Editing a minibinder against archaeal NusA

The target is the probable transcription termination protein NusA from Archaea.

Target sequence: MGFTLDQEAIQYISYFENISGATIDDCVVMEDDKIVFIVKKGQAGLAIGKRGSNIKKAQRDLKKEIEIIENGETPEDLIKNSLAPADVTDVTISTSNEGKDVAFVKVPQKQRGIAIGKGGSKIDRCRRLVQRHFEIDEVILTKS

Starting binder sequence: SEEEELERGYDYMAEIARRASSVEAYVELAASLYYRLRRELERRRRSSSSSSEEEEEEDEVLDLIENLLFIIEFYMRQQGLEDEFKRVLRRLEQ

In silico complex, binder last:
Amino acid sequence: MGFTLDQEAIQYISYFENISGATIDDCVVMEDDKIVFIVKKGQAGLAIGKRGSNIKKAQRDLKKEIEIIENGETPEDLIKNSLAPADVTDVTISTSNEGKDVAFVKVPQKQRGIAIGKGGSKIDRCRRLVQRHFEIDEVILTKS
Amino acid sequence: SEEEELERGYDYMAEIARRASSVEAYVELAASLYYRLRRELERRRRSSSSSSEEEEEEDEVLDLIENLLFIIEFYMRQQGLEDEFKRVLRRLEQ
Repeated sequence: MGFTLDQEAIQYISYFENISGATIDDCVVMEDDKIVFIVKKGQAGLAIGKRGSNIKKAQRDLKKEIEIIENGETPEDLIKNSLAPADVTDVTISTSNEGKDVAFVKVPQKQRGIAIGKGGSKIDRCRRLVQRHFEIDEVILTKS
Repeated sequence: SEEEELERGYDYMAEIARRASSVEAYVELAASLYYRLRRELERRRRSSSSSSEEEEEEDEVLDLIENLLFIIEFYMRQQGLEDEFKRVLRRLEQ
């Protein structure tokens, strides 16, 4: 299963791969106009660069804030990477009677705010990524 | 390496998250760590070293601290907590 990349995403990926040397698996522009780069597992440090040099250059050149998330080979890994540093202790995928896939994600109660992010920004980003990469329709935080 | 430095910054953020009882506490702890690292960076820059070997070792430590400072600030921004983080930091600087 795949997702499609539009022209804008392809151009952002090409640009960022060129300046950083990292492999960028996906690029999503969020509703708040931030660019999220999904970086090949193990290459987030390369993407960021020493003292954030690659991030700083990309933000200056593209005039948008840059976010970096490492790719995950499973829904659990991608969710963990998306919600870090909140401690995701379990991910359970269930299919509803209507055929929707739902991820039930456990985090410690005291870390729910960290997982959700200001204005729901982190959980919204997580939902969009797992929809794109794994066709998971919902992400629900539960107590761990 | 760049990956080792990222992992170290990440570990600090995860540890702070484990200690914090709330988002506000998380921000307070992150800003406190950042402030202490910045103070340490300033202190080391005032100190002179007497040999080129000590200068090279000191340069590596300075680079490490600067990388950690960026990583903390970057992740605070990525989590949507930059405004709160900077407010706490200004208080600590008083």

All structures and outcomes below are computed predictions, and none has been measured in an experiment.

The first mutant has asparagine in place of Leu6, glutamine in place of Glu7 and tyrosine in place of Phe74. Together they improve predicted binding. In the binder's first helix, Asn6 hydrogen-bonds to the target backbone at Gly45 and Gly49, which a leucine side chain cannot do. Gln7 bonds to the target's Glu70 and its backbone at Ala44 and Gly45, whereas glutamate had no lasting partner. In the third helix, Tyr74 adds a bond to the backbone of target Ile66. Satisfying exposed backbone groups probably helps, though no edit can be credited alone. This becomes the parent, the design that receives further edits.

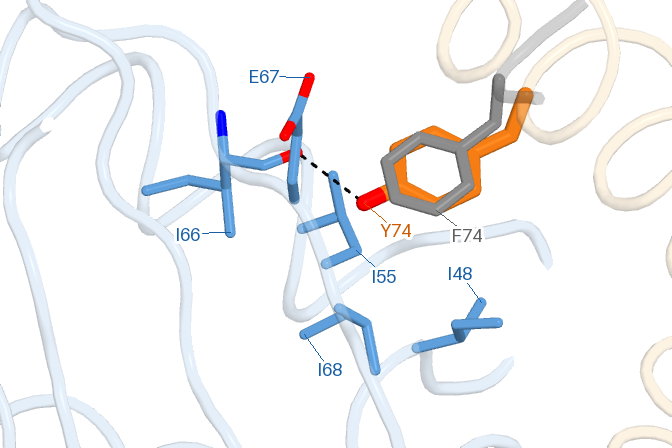
Tyrosine (orange) in place of Phe74 (gray), with target Ile48, Ile55, Ile66 and Ile68 (blue). Each close-up shows one of several predicted models, with close polar atoms joined by dashes; the description keeps to bonds found in a majority of the models.

With valine in place of Tyr74 and phenylalanine in place of Gln79, predicted affinity goes down. Both third-helix positions still touch the target, but their hydrogen bonds to its Ile66 backbone and Lys122 disappear. Nonpolar contact apparently does not compensate, and the parent stays.

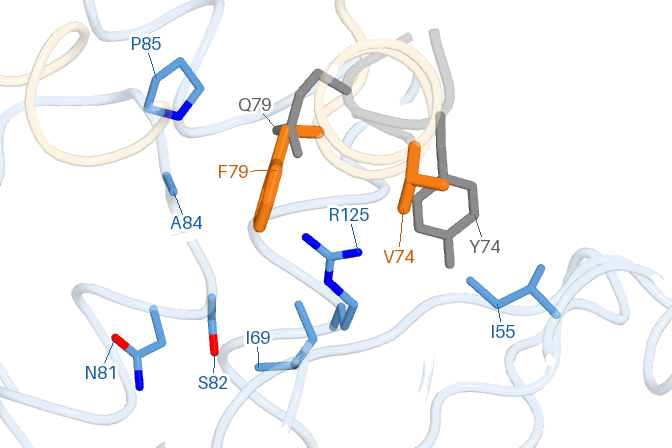
Valine in place of Tyr74 and phenylalanine in place of Gln79, with target Ile55, Ala84 and Pro85.

Tryptophan in place of Glu3, glutamine in place of Glu66 and tryptophan in place of Phe70 make a far poorer predicted binder. Trp3 still meets target Leu46 and Trp70 adds contacts, but Gln66 reduces a salt bridge with target Arg51 to a hydrogen bond. Lost charge or excess bulk could be responsible. The edits are dropped.

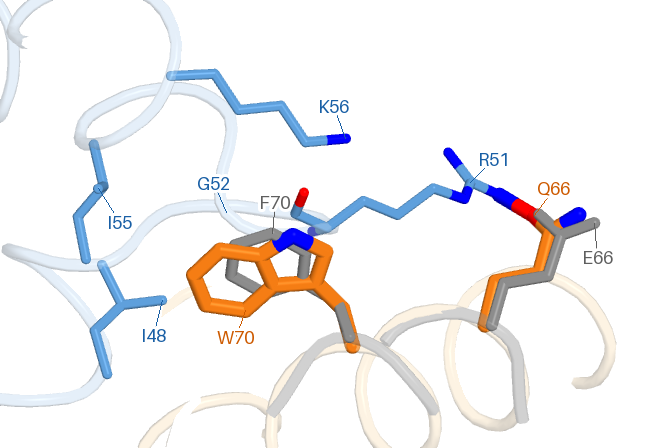
Tryptophan in place of Phe70 and glutamine in place of Glu66, with target Ile48, Arg51 and Ile55.

Aspartate in place of Glu2 greatly weakens modelled affinity. Near the start of the first helix, glutamate forms a salt bridge with target Lys50, which aspartate only grazes. The charge is the same, so the shorter reach is the likely problem. Glu2 stays.

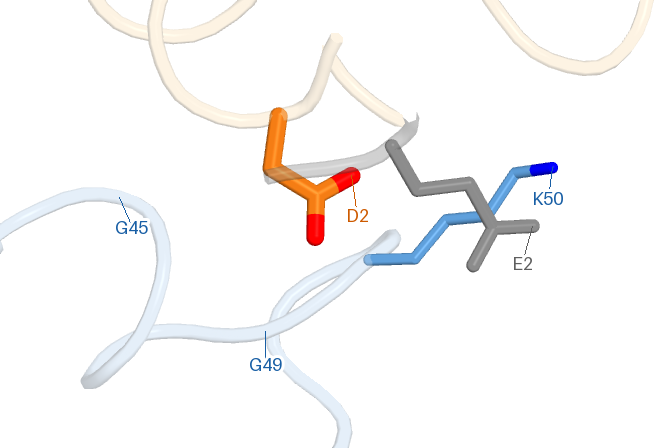
Aspartate in place of Glu2, with target Gly45, Gly49 and Lys50.

Here is what phenylalanine in place of Gln7 and aspartate in place of Glu66 do: they sharply lower predicted affinity. Phe7 rests on target Gly45 without glutamine's hydrogen bonds, and the binder's neighbouring Asn6 loses its bonds too. Asp66 gives up the salt bridge to target Arg51. Either polar loss could matter, and neither edit is kept.

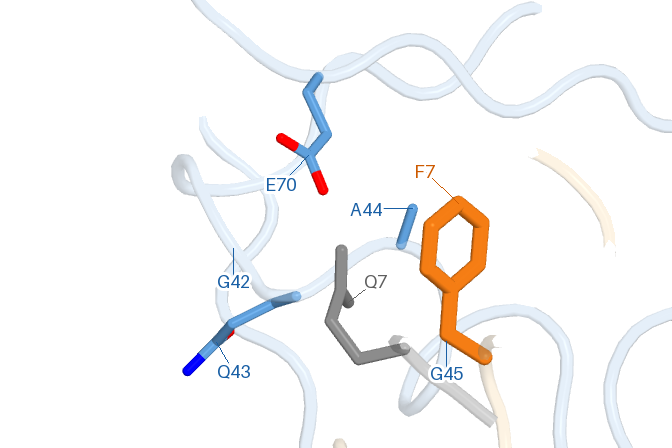
Phenylalanine in place of Gln7, with target Gly42, Ala44, Gly45 and Glu70.

What arginine in place of Ser48 does to predicted binding is essentially nothing. Neither side chain makes lasting contact with the target from this binder loop, and the parent is unchanged.

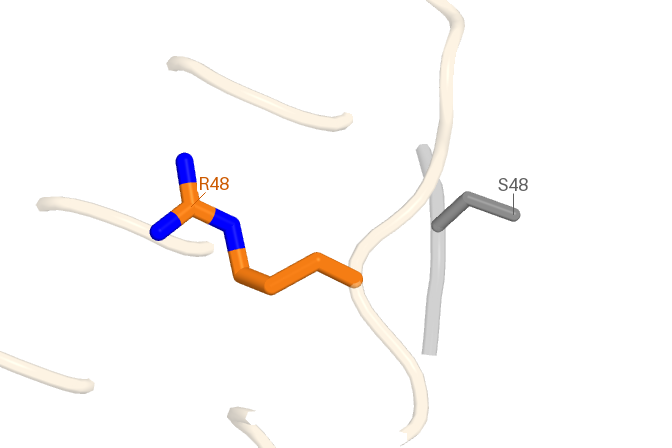
Arginine in place of Ser48, with no target residue near enough to draw.

With phenylalanine in place of Ala17, aspartate in place of Tyr26 and lysine in place of Gln78, predicted affinity falls steeply. In the parent, Ala17 and the second helix's Tyr26 lie against target Pro85, while Gln78 bonds to the backbone of target Ile68. The mutant cannot be placed reliably on the target, so its contacts are unknown. It is discarded.

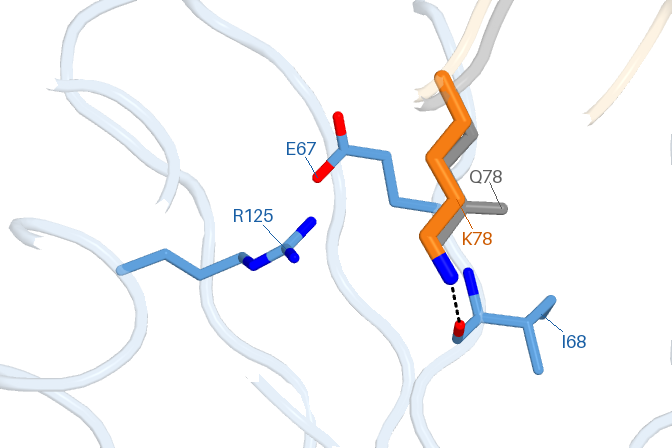
Lysine in place of Gln78, with target Glu67, Ile68 and Arg125.

Relative to the parent, leucine in place of Asn6, aspartate in place of Glu55 and lysine in place of Arg77 give a much poorer predicted binder. Leu6 loses the bonds to the target backbone, and Lys77 does not maintain the salt bridge to target Glu65. These are likelier causes than binder position 55, which has no steady partner either way. The parent stands.

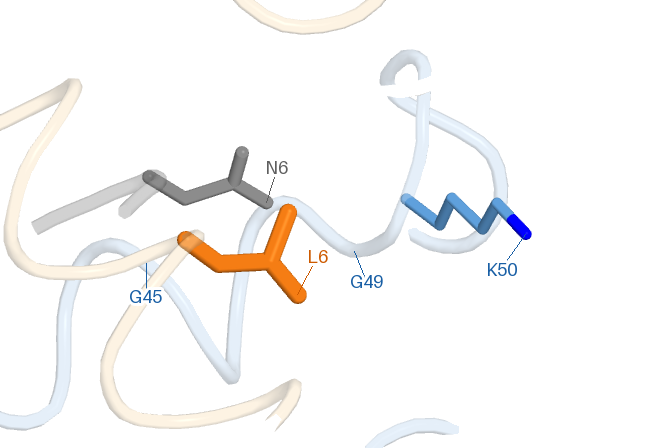
Leucine in place of Asn6, with target Gly45, Gly49 and Lys50.

Proline in place of Ala17 severely weakens computed affinity and leaves no trustworthy model of the complex. Alanine touches target Pro85 and bonds through its backbone to target Gln111. Proline lacks an amide hydrogen and may distort this part of the first helix. It is not kept.

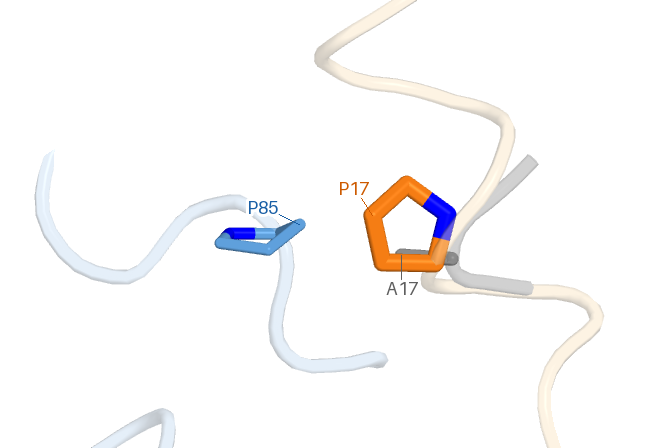
Proline in place of Ala17, with target Pro85.

Alanine in place of Asn6, glutamate in place of Asp63 and tryptophan in place of Tyr75 lower predicted affinity greatly. Ala6 cannot reproduce asparagine's hydrogen bonds, Glu63 pairs with target Lys50 but no longer Arg51, and Trp75 leaves target Pro85. These effects cannot be separated here, and the parent is retained.

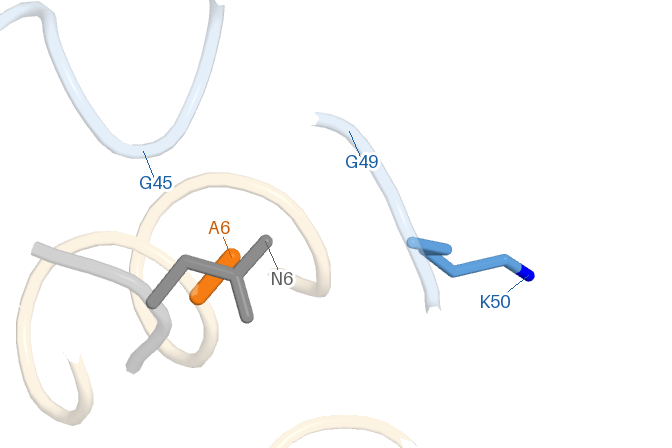
Alanine in place of Asn6, with target Gly45, Gly49 and Lys50.

What tryptophan in place of Tyr10 and glutamate in place of Asp63 do to predicted binding is improve it. In the first helix, Trp10 still covers target Ala44 and Ile48, and trades a hydrogen bond to the target's Ile68 backbone for packing against that residue. In the third, Glu63 again pairs with target Lys50. The larger ring plausibly suits this hydrophobic patch, although it is not tested alone. Both edits enter the parent.

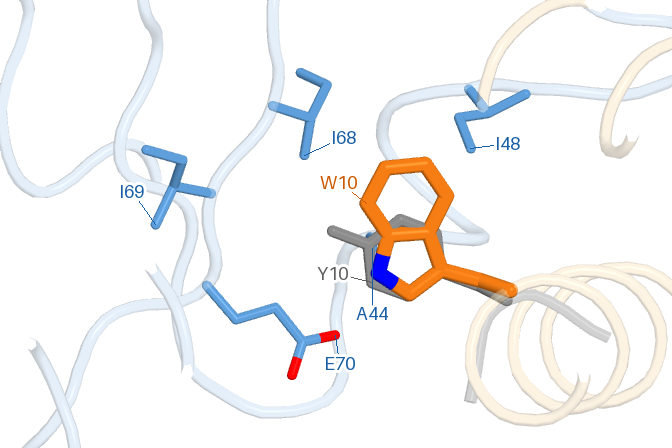
Tryptophan in place of Tyr10, with target Ala44, Ile48 and Ile68.

With alanine in place of Glu3, predicted affinity goes up. Both residues touch target Leu46, so the contacts do not explain the gain. A small, uncharged, helix-favoring residue may simply sit better beside leucine. The edit is carried forward.

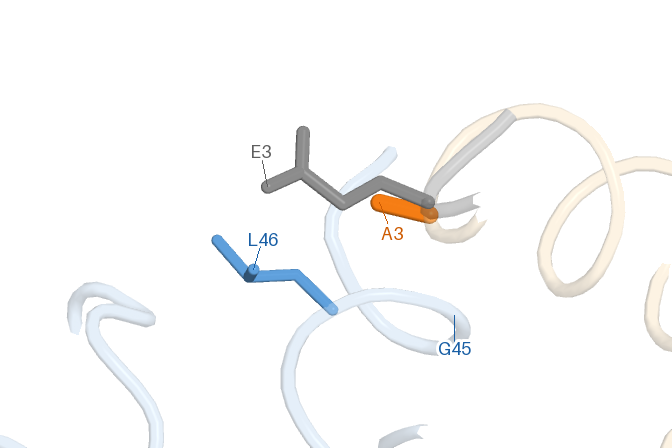
Alanine in place of Glu3, with target Gly45 and Leu46.

Glutamine in place of both Asn67 and Phe70, with arginine in place of Gln78, makes a far poorer predicted binder whose placement is uncertain. In the parent's third helix, Phe70 lies against target Ile48 and Ile55, while Asn67 and Gln78 bond to the target backbone at Arg51 and Ile68. Losing any of these could be costly. The edits are rejected.

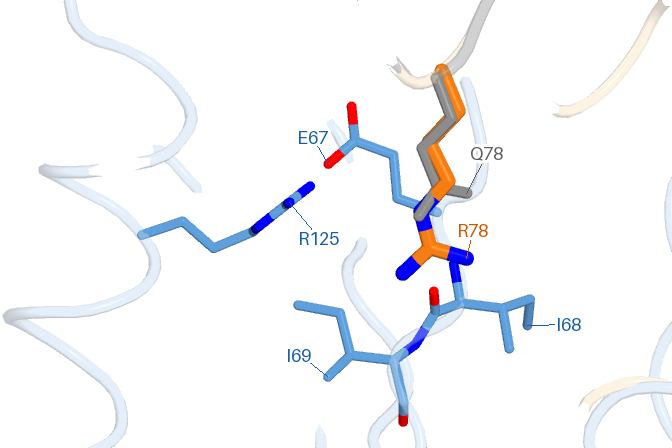
Arginine in place of Gln78, laid onto the parent's pose, with target Glu67, Ile68 and Arg125.

Threonine in place of Tyr26, glutamine in place of Glu63 and serine in place of Glu66 strongly weaken expected affinity, again without a reliable complex. They remove a ring that meets target Pro85 and the charges facing target Lys50 and Arg51, any of which may matter. The parent stays.

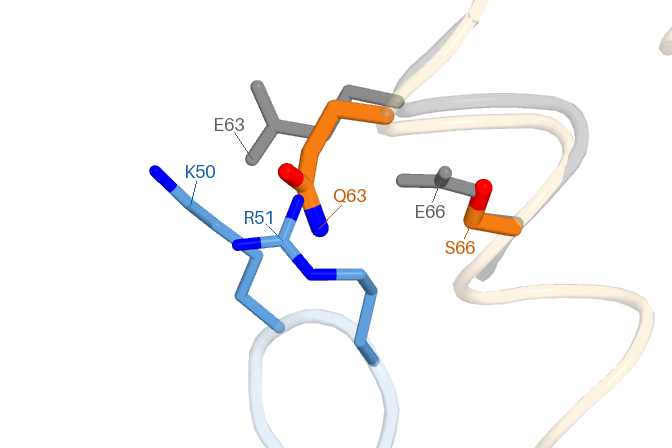
Glutamine in place of Glu63 and serine in place of Glu66, laid onto the parent's pose, with target Lys50 and Arg51.

Here is what glycine in place of Ala17, valine in place of Ile71 and asparagine in place of Gln79 do: they raise predicted affinity. Gly17 gives up packing against target Pro85, while binder Arg18 gains a backbone-to-backbone bond with that proline, perhaps because the chains can approach more closely. Asn79 keeps the hydrogen bond to target Lys122 and now also lies against it. Val71 just brushes target Ile48, where isoleucine had no steady contact. Their shares are unknown, and all three join the parent.

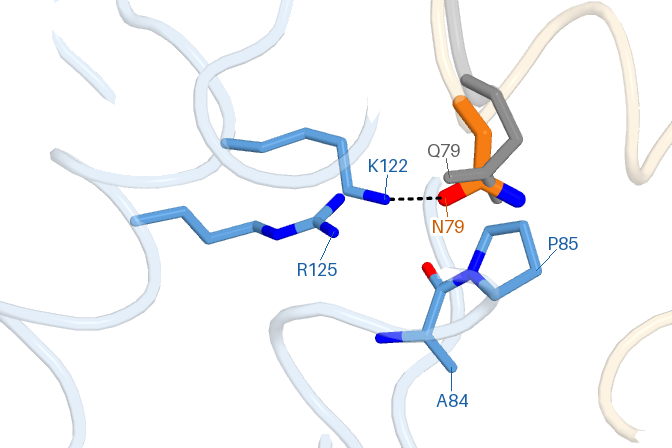
Asparagine in place of Gln79, with target Pro85 and Lys122.

The effect of glutamate in place of both Asn6 and Gln7, with phenylalanine in place of Tyr26, is to reduce predicted binding greatly. Glu6 loses the bonds to the target backbone, and Glu7 brings a negative charge near target Glu70, formerly a hydrogen-bond partner. Phe26 still meets target Pro85, so the acids seem the likelier cause. None is kept.

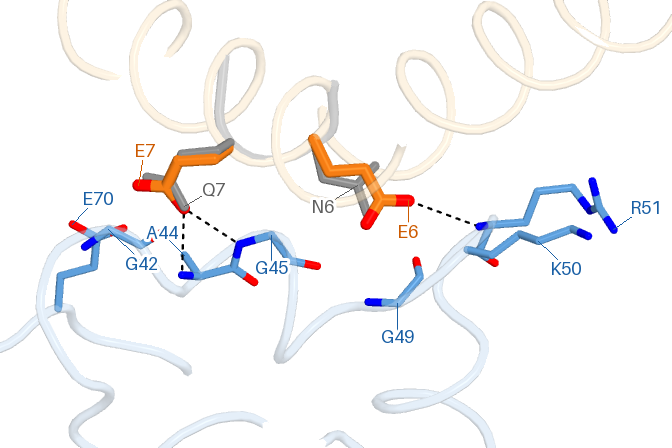
Glutamate in place of Asn6 and Gln7, with target Ala44, Gly45, Gly49 and Glu70.

With isoleucine in place of Ala3, tyrosine in place of Ser21 and histidine in place of Tyr26, predicted affinity drops sharply. They keep their respective target neighbours, Leu46, Lys110 (marginally) and Pro85, so their own contacts explain little. Binder Arg18, Ala20 and Ser22 lose contacts, suggesting a disturbance around the loop after the first helix. The parent is retained.

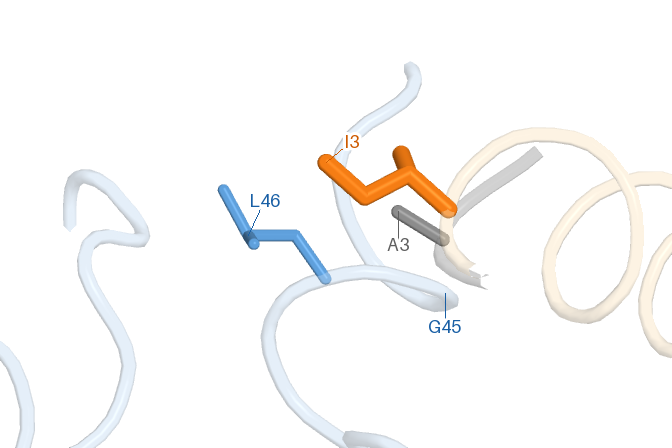
Isoleucine in place of Ala3, with target Gly45 and Leu46.

Relative to the parent, asparagine in place of Gly17 gives a poorer predicted binder. Asn17 hydrogen-bonds to target Pro85 and Gln111, but binder Arg18 and Val23 lose their backbone bonds to target Pro85 and Lys110. The side chain may hold the backbones apart, costing more than it gains. Gly17 stays.

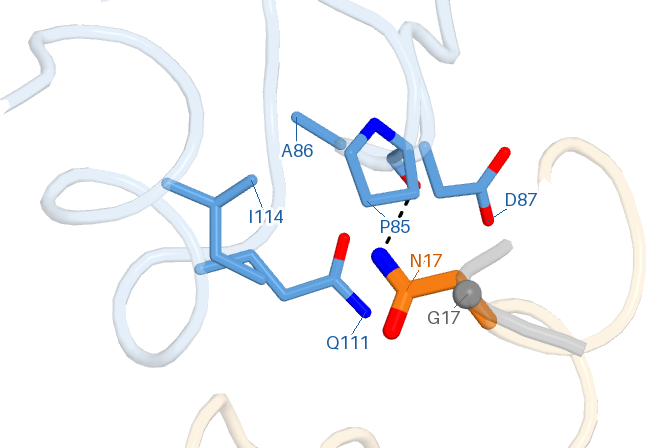
Asparagine in place of Gly17, with target Pro85 and Gln111.

Phenylalanine in place of Tyr74 and tyrosine in place of Arg77 leave predicted affinity about as it is. Phe74 loses the hydroxyl's hydrogen bond but packs more widely, against target Ile48, Ile55, Ile66 and Ile68. Tyr77 gives up only glancing contacts with target Gln59 and Glu65. The ring at binder position 74 may therefore matter more than its hydroxyl. The parent is unchanged.

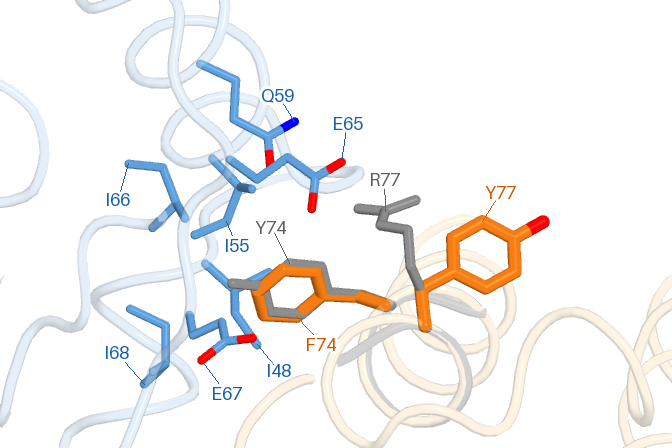
Phenylalanine in place of Tyr74 and tyrosine in place of Arg77, with target Ile48, Ile55, Glu65, Ile66 and Ile68.

The best design carries Ala3, Asn6, Gln7, Trp10, Gly17, Glu63, Val71, Tyr74 and Asn79, and is predicted to bind far better than the starting binder.

Final sequence: SEAEENQRGWDYMAEIGRRASSVEAYVELAASLYYRLRRELERRRRSSSSSSEEEEEEDEVLELIENLLFVIEYYMRQNGLEDEFKRVLRRLEQ

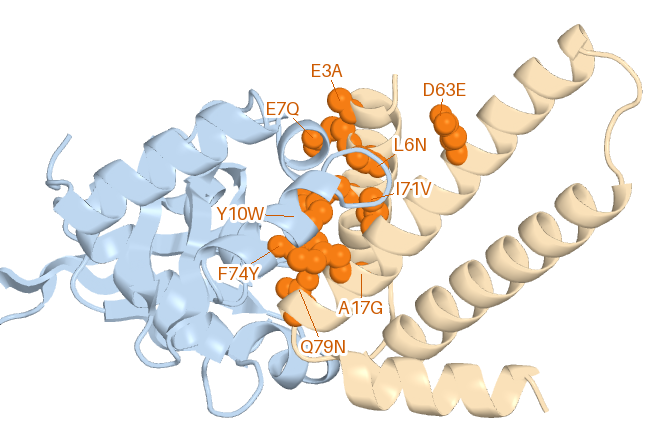
The final complex, with the target pale blue, the binder pale orange and side chains that differ from the start as orange spheres.

The predictions favor neutral amides at binder positions 6 and 7, which can donate hydrogen bonds to the target backbone around Gly45. They favor aromatic rings over the target's Ile48, Ile55 and Ile68, supplied by binder Trp10, Phe70 and tyrosine or phenylalanine at 74. Facing target Lys50 and Arg51, they favor acids at binder positions 2, 63 and 66, with glutamate's length most clearly needed at 2. Around target Pro85, the preferred binder has glycine at 17 and tyrosines at 26 and 75. It also has alanine at 3 and hydrogen-bonding amides at 67, 78 and 79.

The predictions argue against nonpolar or acidic residues at binder positions 6 and 7, proline or a larger side chain at 17, and removing the acids that face the target's basic loop. Single edits support the preferences at positions 2, 3 and 17, while the others rest on combined edits and are less certain.